# Reading a Nanobody Interface on a Pontibacter DUF5680 Protein

## The surface being covered

The surface in question belongs to a DUF5680 domain-containing protein from Pontibacter. Two strand segments cross it, one with Arg50 and Tyr51, the other with Asp98, Glu100 and Tyr101. A helix carrying Glu71, Glu74 and Leu75 lies alongside, and loops add Asn46, Tyr60, Tyr79 and Lys99. It mixes greasy patches with charges of both signs.

The binder is a nanobody. Its CDR3 brings a run of hydrophobic side chains (Phe104, Ile105, Phe106, Phe108) to the strands and helix, while Asp35 in CDR1 and Tyr52 and Lys56 in CDR2 work around Lys99, Asn46 and Glu100. Every structure and every binding outcome here is computed; nothing has been measured at the bench.

Target sequence: MEKENLFQGHLKLTTFCYFKDSNTWNFNFEEKVILQSECLWRFLGNGKIRYTSNDHGQRYGLERPLDLEKEIKELLHNYALLRIGRNLMTGDLYFEFDKEYKFELLTDSIGFENWSLNVNSNLIIGLGQGDVARFE

Starting binder, the first running best: QVQLQESGGGLVQAGGSLRLSCAASGSASDFTSQDWDRQAPGKQRELVATIYKDGKITYADSVKGRFTISRDNAKNTVYLQMNSLKPEDTAVYYCNAEVEVGGFIFLFYWGQGTQVTVSS

In silico complex, binder last:
């Protein structure tokens, strides 16, 4: 599977928020690296899925619904973002962290903008069918 | 509920060795993973080594071949054997532990840190 490297470094997560009215997730890292998306995502620890975007607010027999804003923020508090990659065929994004934590964002619309990423002072928009638009 | 206590830090000459220990006490003893991290002055915190519940071990590239993480389950203690130390290994070293509490919740515990200083 061929990937493009969009970022390499060592950045901490600063905020992680879900906006219910737009069904949008927002990931802010140091140095203004920012991801915004409505797409399905998975968060993996040690090669296994720990959470997906669809788990937010789900109870699954818990005393309180899952709060992924809290869980992911606490989990990543001590671990840095190392790399961001893009699948050249699908436009899927891969965020690789310390401790082999991974975040995978899946392109899930052929017609809508799937994600926006600010990185290295560039804005990149994930288009349908895996293409991108780039703005300086 | 869980307490982590690091020990074994100190001053050592370049090329020397140190062994760090992280003893865990409290109610939880079945960690999903345990880490050593370090933070040098003016630098970001860096993951050094991880040992997982299933025995899998990972290392940062900067320490592979020089550092060894191990675990003594009977003593509930994790060790970091540091050989061939370099001045750039100078940092505060922290042990961390992760535990899963039923229902998909993860809790994280940290020690207070121990200073390792490697003189040239």
């Amino acid at each position: 599977m061929e990937k493009e490297n969009l970022f390499q470094g060592h950045l901490k997560l600063t905020t992680f928020c879900y906006f219910k009215d737009s069904n949008t997730w927002n990931f802010n890292f140091e140095e203004k690296v920012i991801l915004q998306s409505e797409c399905l995502w998975r968060f993996l620890g040690n090669g296994k899925i720990r959470y997906t975007s669809n788990d937010h607010g789900q109870r699954y027999g818990l005393e309180r619904p899952l709060d992924l804003e809290k869980e992911i923020k606490e989990l990543l508090h001590n671990y840095a973002l190392l790399r961001i990659g893009r699948n050249l065929m699908t436009g899927d994004l891969y965020f690789e962290f310390d401790k082999e934590y991974k975040f995978e964002l899946l392109t899930d619309s052929i017609g809508f903008e799937n994600w926006s990423l600010n990185v290295n002072s560039n804005l990149i928009i994930g288009l349908g069918q895996g293409d991108v638009a780039r703005f300086e | 509920q869980v307490q982590l206590q690091e020990s074994g830090g100190g001053l050592v000459q370049a090329g020397g060795s140190l062994r760090l220990s992280c003893a865990a006490s409290g109610s939880a003893s079945d960690f999903t993973s345990q880490d050593w991290d370090r933070q040098a002055p003016g630098k970001q915190r860096e993951l050094v080594a991880t040992i997982y519940k299933d025995g899998k071990i990972t290392y940062a590239d900067s320490v592979k071949g020089r550092f060894t993480i191990s675990r003594d389950n009977a003593k509930n203690t994790v060790y970091l054997q540091m050989n061939s130390l370099k001045p750039e290994d100078t940092a505060v070293y922290y042990c961390n532990a992760e535990v899963e509490v039923g229902g998909f919740i993860f809790l994280f515990y940290w020690g207070q840190g121990t200073q390792v200083t490697v003189s040239s």

## The CDR3 tip over Arg50 and Leu75

Are F106T and F108K together expected to increase the affinity of the binder for the target?

Prediction: No; a large decrease is expected, and the running best stays. In it, Phe106 packs against the target's Arg50, and Phe108 against Glu74 and Leu75. The variant gives no reliable pose, so its new contacts can't be read. Inference: two polar side chains replace two aromatic ones, which suits Leu75 poorly.

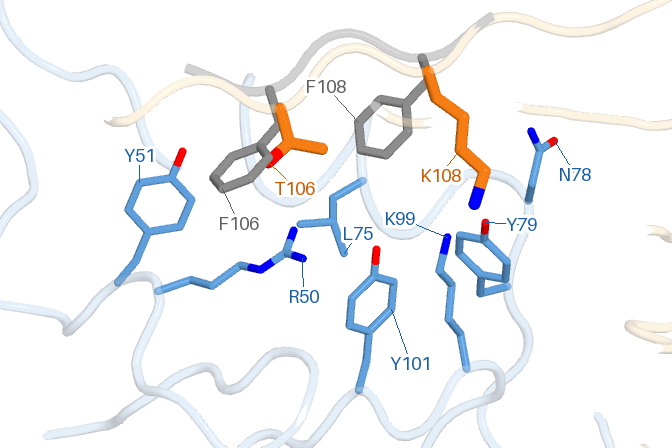
F106T and F108K laid onto the earlier design's pose, with old side chains in gray, new ones in orange and target residues, including Arg50, Leu75 and Tyr79, in blue. Here and below, any dashes link polar atoms that lie close in one sampled model; only those that persist from model to model count as bonds in the text.

Judge the variant with I105L and F106Y: does binding to the target drop?

Prediction: No, it holds about steady, and neither change is carried forward. Ile105 rests on the target's Glu71; Leu105 only grazes Tyr51, Leu62, Leu66 and Glu71. Tyr106 keeps Arg50 and adds Leu75, while the binder's Gln44 loses its packing on His10. Inference: both replacements remain bulky and largely hydrophobic, so little changes overall.

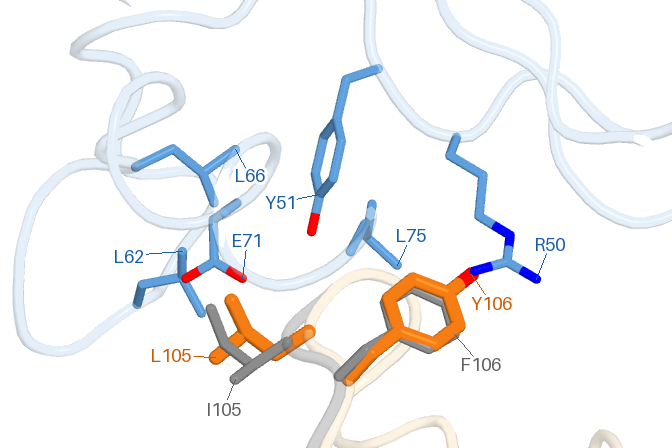
I105L and F106Y beside the target's Arg50, Leu62, Glu71 and Leu75.

## The CDR2 edge at Asn46 and Glu100

I'm deciding whether to order the variant with K56R and L107K. Does it bind the target better or worse than the running best?

Prediction: Better; binding improves, and both changes join the running best. Arg56 keeps what Lys56 had, a hydrogen bond to the target's Asn46 and a salt bridge with Glu100. Residue 107, in CDR3, makes no steady contact before or after. Phe108 gains packing on Tyr79, but Asp35 loses packing on Lys99 and Gln44 loses His10. These contacts don't explain the gain, nor show which change matters.

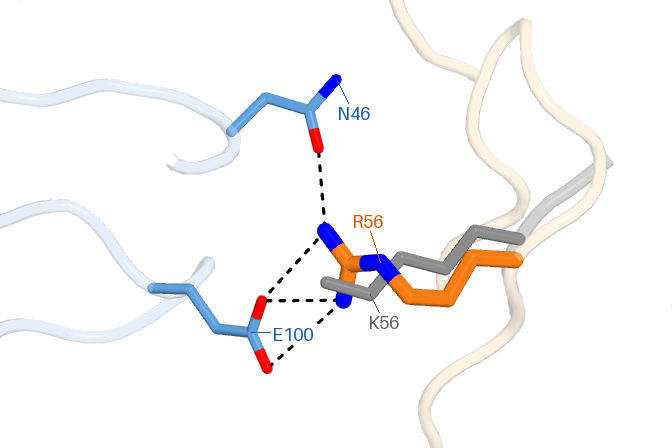
K56R beside the target's Asn46 and Glu100.

## The CDR3 loop from Tyr60 to the helix

Would G102Y with F106E be considered an affinity-maturing change?

Prediction: No, it erodes affinity severely, and the running best stands. Gly102 lies lightly against the target's Leu62, while Phe106 packs on Arg50 and Leu75. No dependable pose emerges for the variant. Inference: Glu106 could attract Arg50, but its charge is a poor match for Leu75.

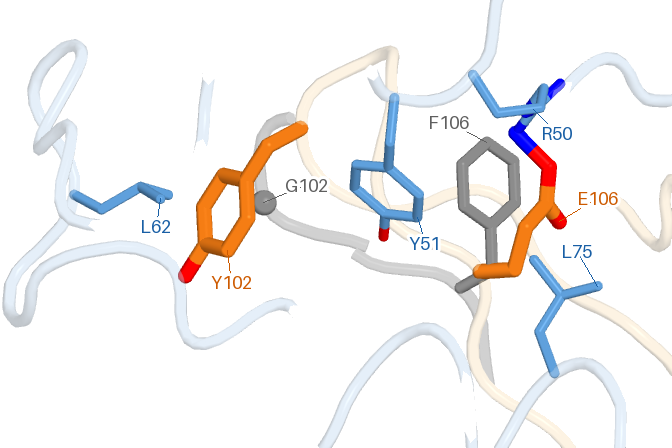
G102Y and F106E near the target's Arg50, Tyr51, Leu62 and Leu75.

Would you expect F104A with F106D to destabilise the binder–target complex?

Prediction: Yes, the complex is likely strongly destabilised, so neither change is kept. Phe104 packs on the target's Tyr60 and its backbone hydrogen-bonds to Tyr51; Phe106 covers Arg50 and Leu75. Again the model offers no trustworthy pose. Inference: the loop loses two aromatic side chains at once.

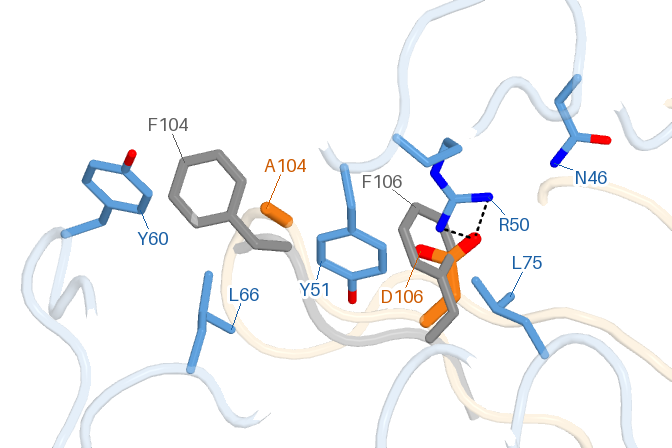
F104A and F106D near the target's Arg50, Tyr51, Tyr60 and Leu75.

Say we engineered T32L, F104Y and F108L into the binder. Gain, loss, or no real change in binding?

Prediction: Gain, a plain one, and all three changes are carried forward. Tyr104 keeps the backbone bond to the target's Tyr51 and the packing on Tyr60, and adds Leu62. Leu108 holds Leu75 but gives up Tyr79. Residue 32, in CDR1, only brushes Arg50 either way. Elsewhere, Arg45 packs on Asn78, Tyr52 on Glu100, and Asn96 hydrogen-bonds to Tyr79. Inference: Tyr104's aromatic ring suits this greasy patch, though the three changes can't be separated.

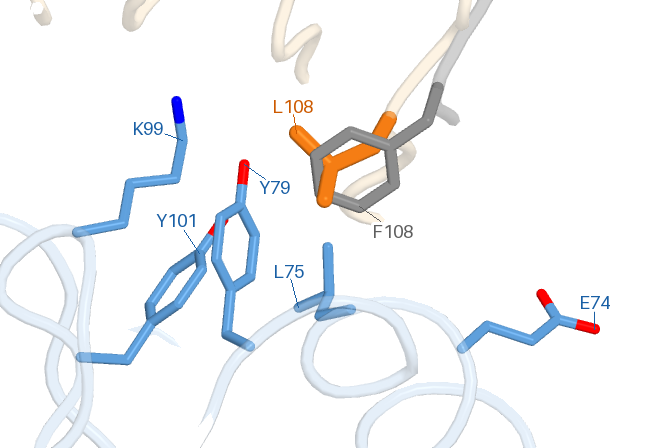
F108L beside the target's Leu75, Tyr79 and Tyr101.

Is I105G with K107A expected to increase the affinity of the binder for the target?

Prediction: No; a large decrease is expected, and the running best is unchanged. There, Ile105 packs on the target's Leu62 and Glu71, and Lys107 forms salt bridges with Glu71 and Glu74 despite nearby Lys70. Gly105 merely grazes Tyr51, and Ala107 touches nothing steadily. Tyr52 also loses Glu100, and Glu98 its packing on Tyr101; Gln44 gains a hydrogen bond to Glu30. Inference: the helix loses both a hydrophobic partner and an opposite charge.

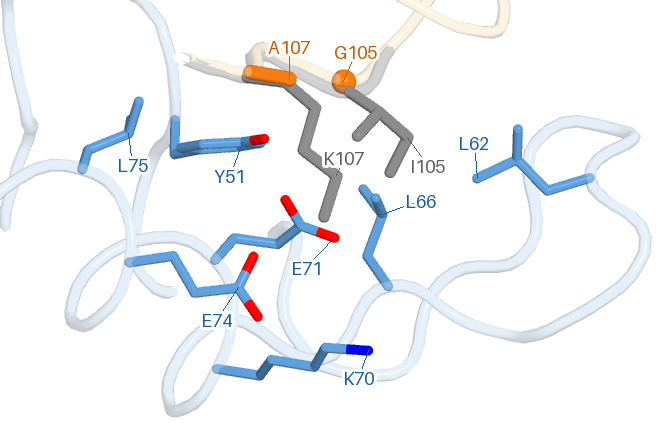
I105G and K107A beside the target's Leu62, Lys70, Glu71 and Glu74.

## CDR1 and CDR2 around Lys99

Judge the variant with Y52D and L108I: does binding to the target drop?

Prediction: Yes, it drops, and both changes are set aside. Tyr52 packs on the target's Asn46 and Glu100 and hydrogen-bonds to the backbone of Lys99; Asp52 keeps only Asn46. Ile108 holds Leu75 and adds Tyr79, Lys99 and Tyr101, yet the variant still falls short. Asp35 and Arg56 also lose hydrogen bonds, to Tyr79 and Asn46. Inference: Asp52 brings negative charge towards Glu100.

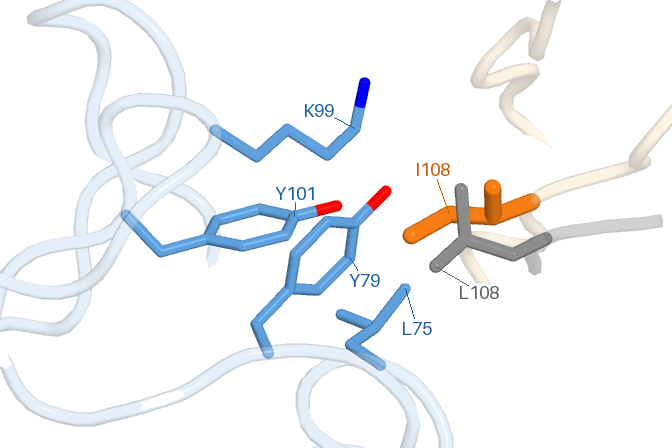
L108I beside the target's Leu75, Tyr79, Lys99 and Tyr101.

I'm deciding whether to order the variant with D35M and I105H. Does it bind the target better or worse than the running best?

Prediction: Worse; binding drops sharply, and the running best remains. Asp35 has a salt bridge with the target's Lys99 and a hydrogen bond to Tyr79; Met35 only packs on Lys99. His105 hydrogen-bonds to Glu71 but leaves Leu62. Tyr52 loses its bond to the Lys99 backbone, and Phe106 its backbone bond to Tyr51. Inference: uncharged Met35 cannot pair with Lys99's charge.

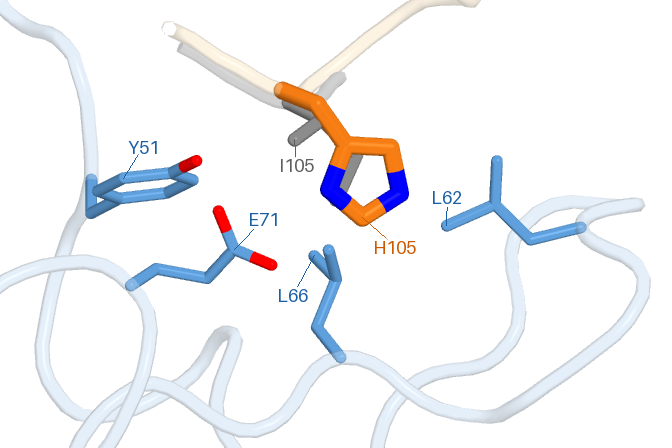
I105H beside the target's Tyr51, Leu62, Leu66 and Glu71.

Would S33D with Y52F be considered an affinity-maturing change?

Prediction: No, it erodes affinity, so neither change is adopted. Ser33 gives up its hydrogen bond to the target's Lys99, and Asp33 forms a salt bridge with Arg50 instead. Phe52 still packs on Asn46 and Glu100 but no longer bonds to the Lys99 backbone. Inference: phenylalanine lacks the hydroxyl that tyrosine offers, though S33D may contribute to the loss.

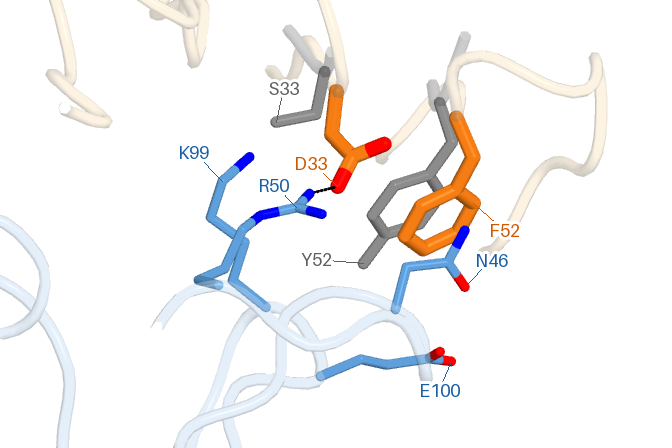
S33D and Y52F near the target's Asn46, Arg50, Lys99 and Glu100.

Would you expect D35I, G102Y and Y104G together to destabilise the binder–target complex?

Prediction: Yes, the complex is likely strongly destabilised, and the running best holds its place. At stake are Asp35's links to the target's Lys99 and Tyr79, and Tyr104's packing on Tyr60 and Leu62. No pose is firm enough to interpret. Inference: the variant discards a useful charge and an aromatic ring together.

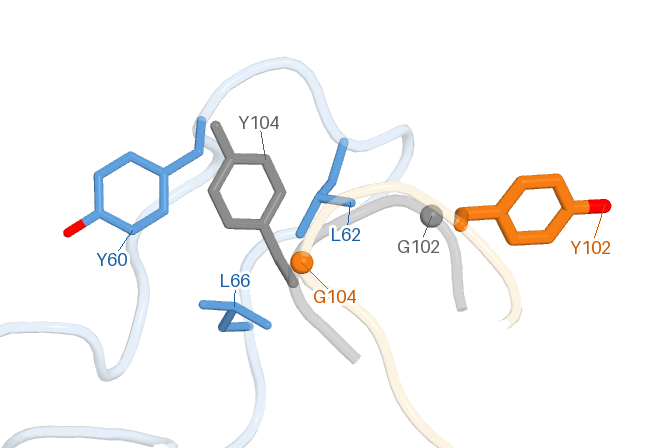
G102Y and Y104G laid onto the earlier design's pose, near the target's Tyr60, Leu62 and Leu66.

Say we engineered L32I, Y52P and G102K into the binder. Gain, loss, or no real change in binding?

Prediction: Loss, and none of the three is retained. Pro52 makes no steady contact where Tyr52 had several. Arg56 loses both the target's Asn46 and Glu100, and Ser33 loses Lys99. Ile32 still just brushes Arg50, and Lys102 lightly meets Leu62 and Glu63. Inference: proline has neither tyrosine's ring nor its hydroxyl.

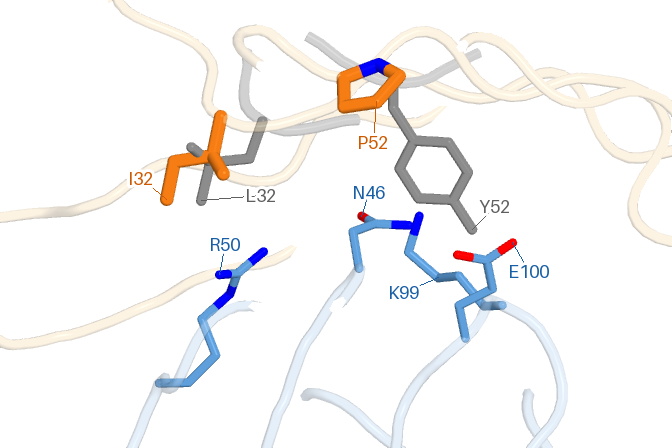
L32I and Y52P near the target's Asn46, Arg50, Lys99 and Glu100.

## CDR3 beside Leu62 and the acidic helix

Is I105K with K107N expected to increase the affinity of the binder for the target?

Prediction: No; a large decrease is expected, and the running best carries on. Ile105's packing on the target's Leu62 and Glu71 is at risk, as are Lys107's salt bridges with Glu71 and Glu74. The variant's pose is too uncertain to show what replaces them. Inference: Lys105 puts charge beside greasy Leu62, while Asn107 removes charge facing the acidic helix.

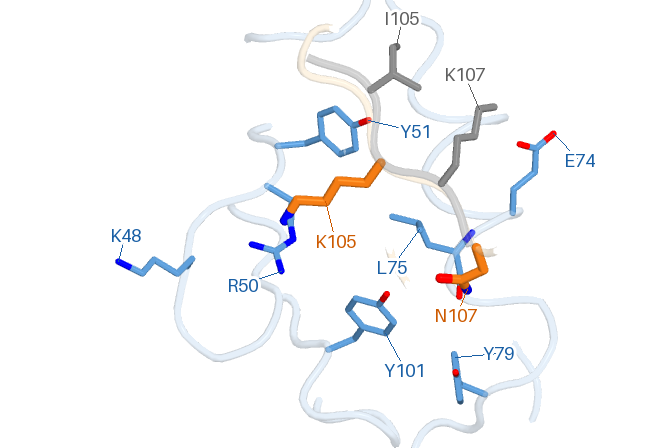
I105K and K107N laid onto the earlier design's pose, near the target's Tyr51, Glu74 and Leu75.

Judge the variant with R56E and I105F: does binding to the target drop?

Prediction: No, it holds about steady, and the running best is kept. Glu56 loses the hydrogen bond to the target's Asn46 and sits near Glu100, a like charge. Phe105 keeps Leu62 and Glu71 and adds Leu66, though Phe106 loses its backbone bond to Tyr51. Inference: the broader hydrophobic contact may offset the poor charge pairing.

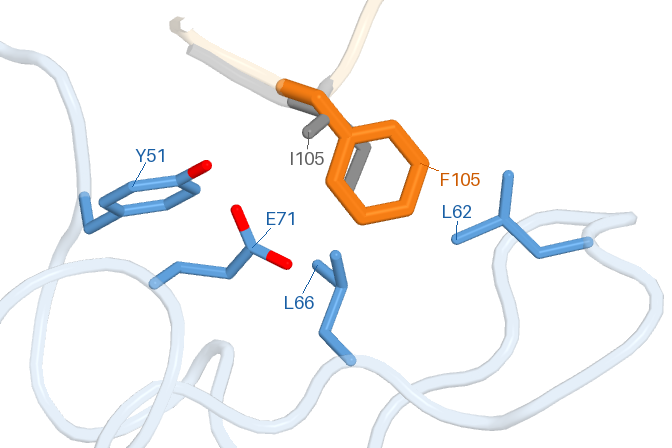
I105F beside the target's Tyr51, Leu62, Leu66 and Glu71.

## The middle of CDR3 and its neighbours

I'm deciding whether to order the variant with L32G, T58L and F106Y. Does it bind the target better or worse than the running best?

Prediction: Worse; binding drops, and no change is carried over. Tyr106 retains all of Phe106's contacts with the target's Arg50, Tyr51 and Leu75. Residues 32 and 58 make only light contact before and after, and Glu98 loses its packing on Tyr101. That is too little to explain the drop or assign it to one change.

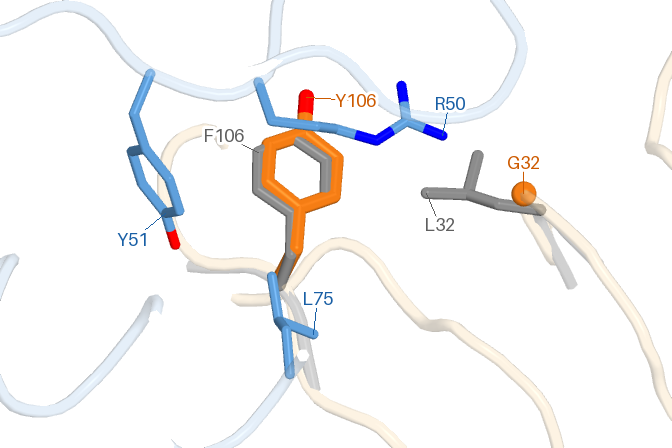
L32G and F106Y near the target's Arg50, Tyr51 and Leu75.

Would N96R with F106V be considered an affinity-maturing change?

Prediction: No, it erodes affinity, and the running best survives. Asn96 hydrogen-bonds to the target's Tyr79 and Lys99; Arg96 packs on Tyr79 but crowds Lys99 with like charge. Val106 keeps Leu75 and loses Arg50, Tyr51 and the backbone bond. Tyr52 also loses its packing on Asn46 and Glu100. Inference: valine is too small to replace the aromatic ring.

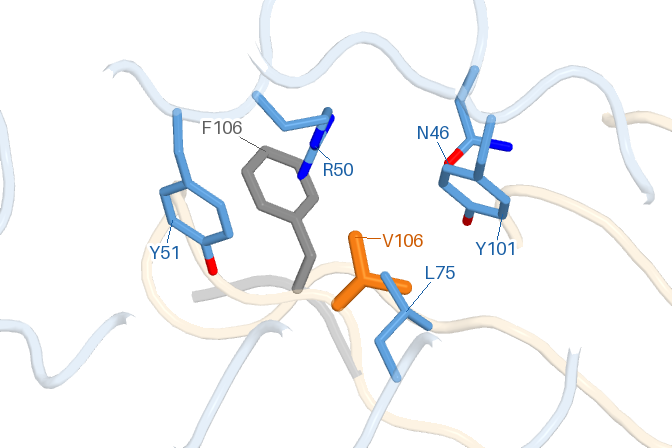
F106V near the target's Arg50, Tyr51 and Leu75.

Would you expect Y104W with F106Q to destabilise the binder–target complex?

Prediction: Yes, the complex is likely destabilised, and neither change is accepted. Trp104 still packs on the target's Tyr60 and Leu62, but trades the backbone bond to Tyr51 for a side-chain bond to the Tyr60 backbone. Gln106 keeps Phe106's contacts and adds a hydrogen bond to Arg50. Tyr52 loses Glu100. Inference: polar Gln106 suits Leu75 less well, though the contacts alone don't settle it.

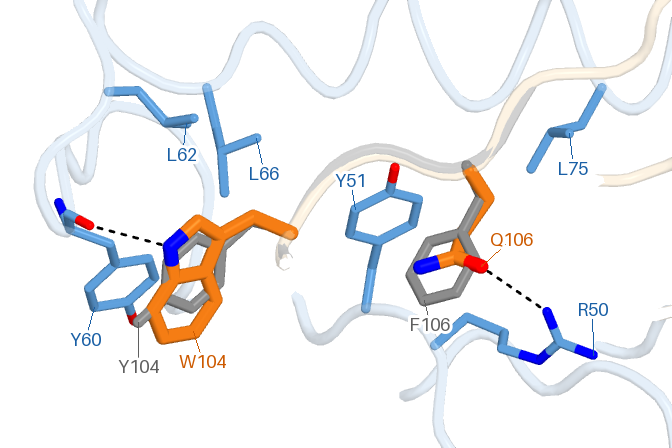
Y104W and F106Q near the target's Arg50, Tyr51, Tyr60 and Leu62.

## What this target wants from a binder

The overall best design carries K56R, L107K, T32L, F104Y and F108L. It is predicted to bind far better than the start, with moderate confidence in its modelled interface.

Best design: QVQLQESGGGLVQAGGSLRLSCAASGSASDFLSQDWDRQAPGKQRELVATIYKDGRITYADSVKGRFTISRDNAKNTVYLQMNSLKPEDTAVYYCNAEVEVGGYIFKLYWGQGTQVTVSS

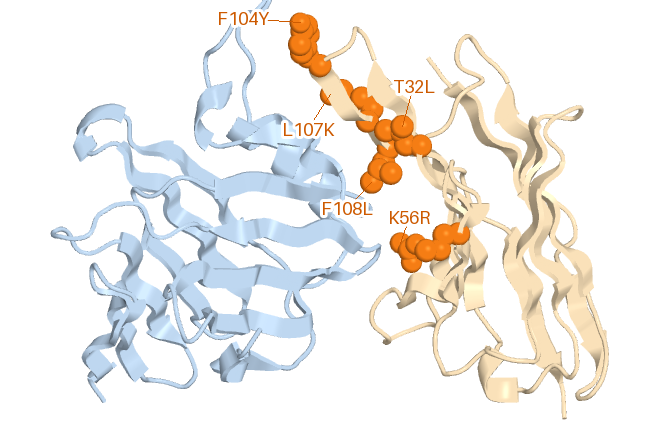
The whole complex, target in pale blue and binder in pale orange, with the side chains that differ from the start as orange spheres.

The predictions favor an aromatic side chain at 106, over Arg50, Tyr51 and Leu75. Phe serves well and Tyr gives mixed results; variants with Thr, Val, Gln, Asp or Glu there all lose. Position 105 favors a hydrophobic residue near Leu62: Ile, Leu and Phe are tolerated, while variants with Gly, His or Lys fall far. Position 104 favors Tyr against Tyr60 and Leu62.

Around Lys99, Asp35 supplies the opposite charge, and Tyr52 combines a ring with a hydrogen bond; every variant replacing either one loses. Lys107 suits Glu71 and Glu74, and Leu108 suits Leu75. Arg56 pairs sensibly with Glu100, but the steady R56E variant suggests it isn't essential.

The patterns to avoid are polar or shrunken side chains in the middle of CDR3, positive charge at 96 beside Lys99, and bulk at Gly102, whose replacements appear only in losing variants. All these changes were modelled in combination, so each lesson is a lean, not a proof.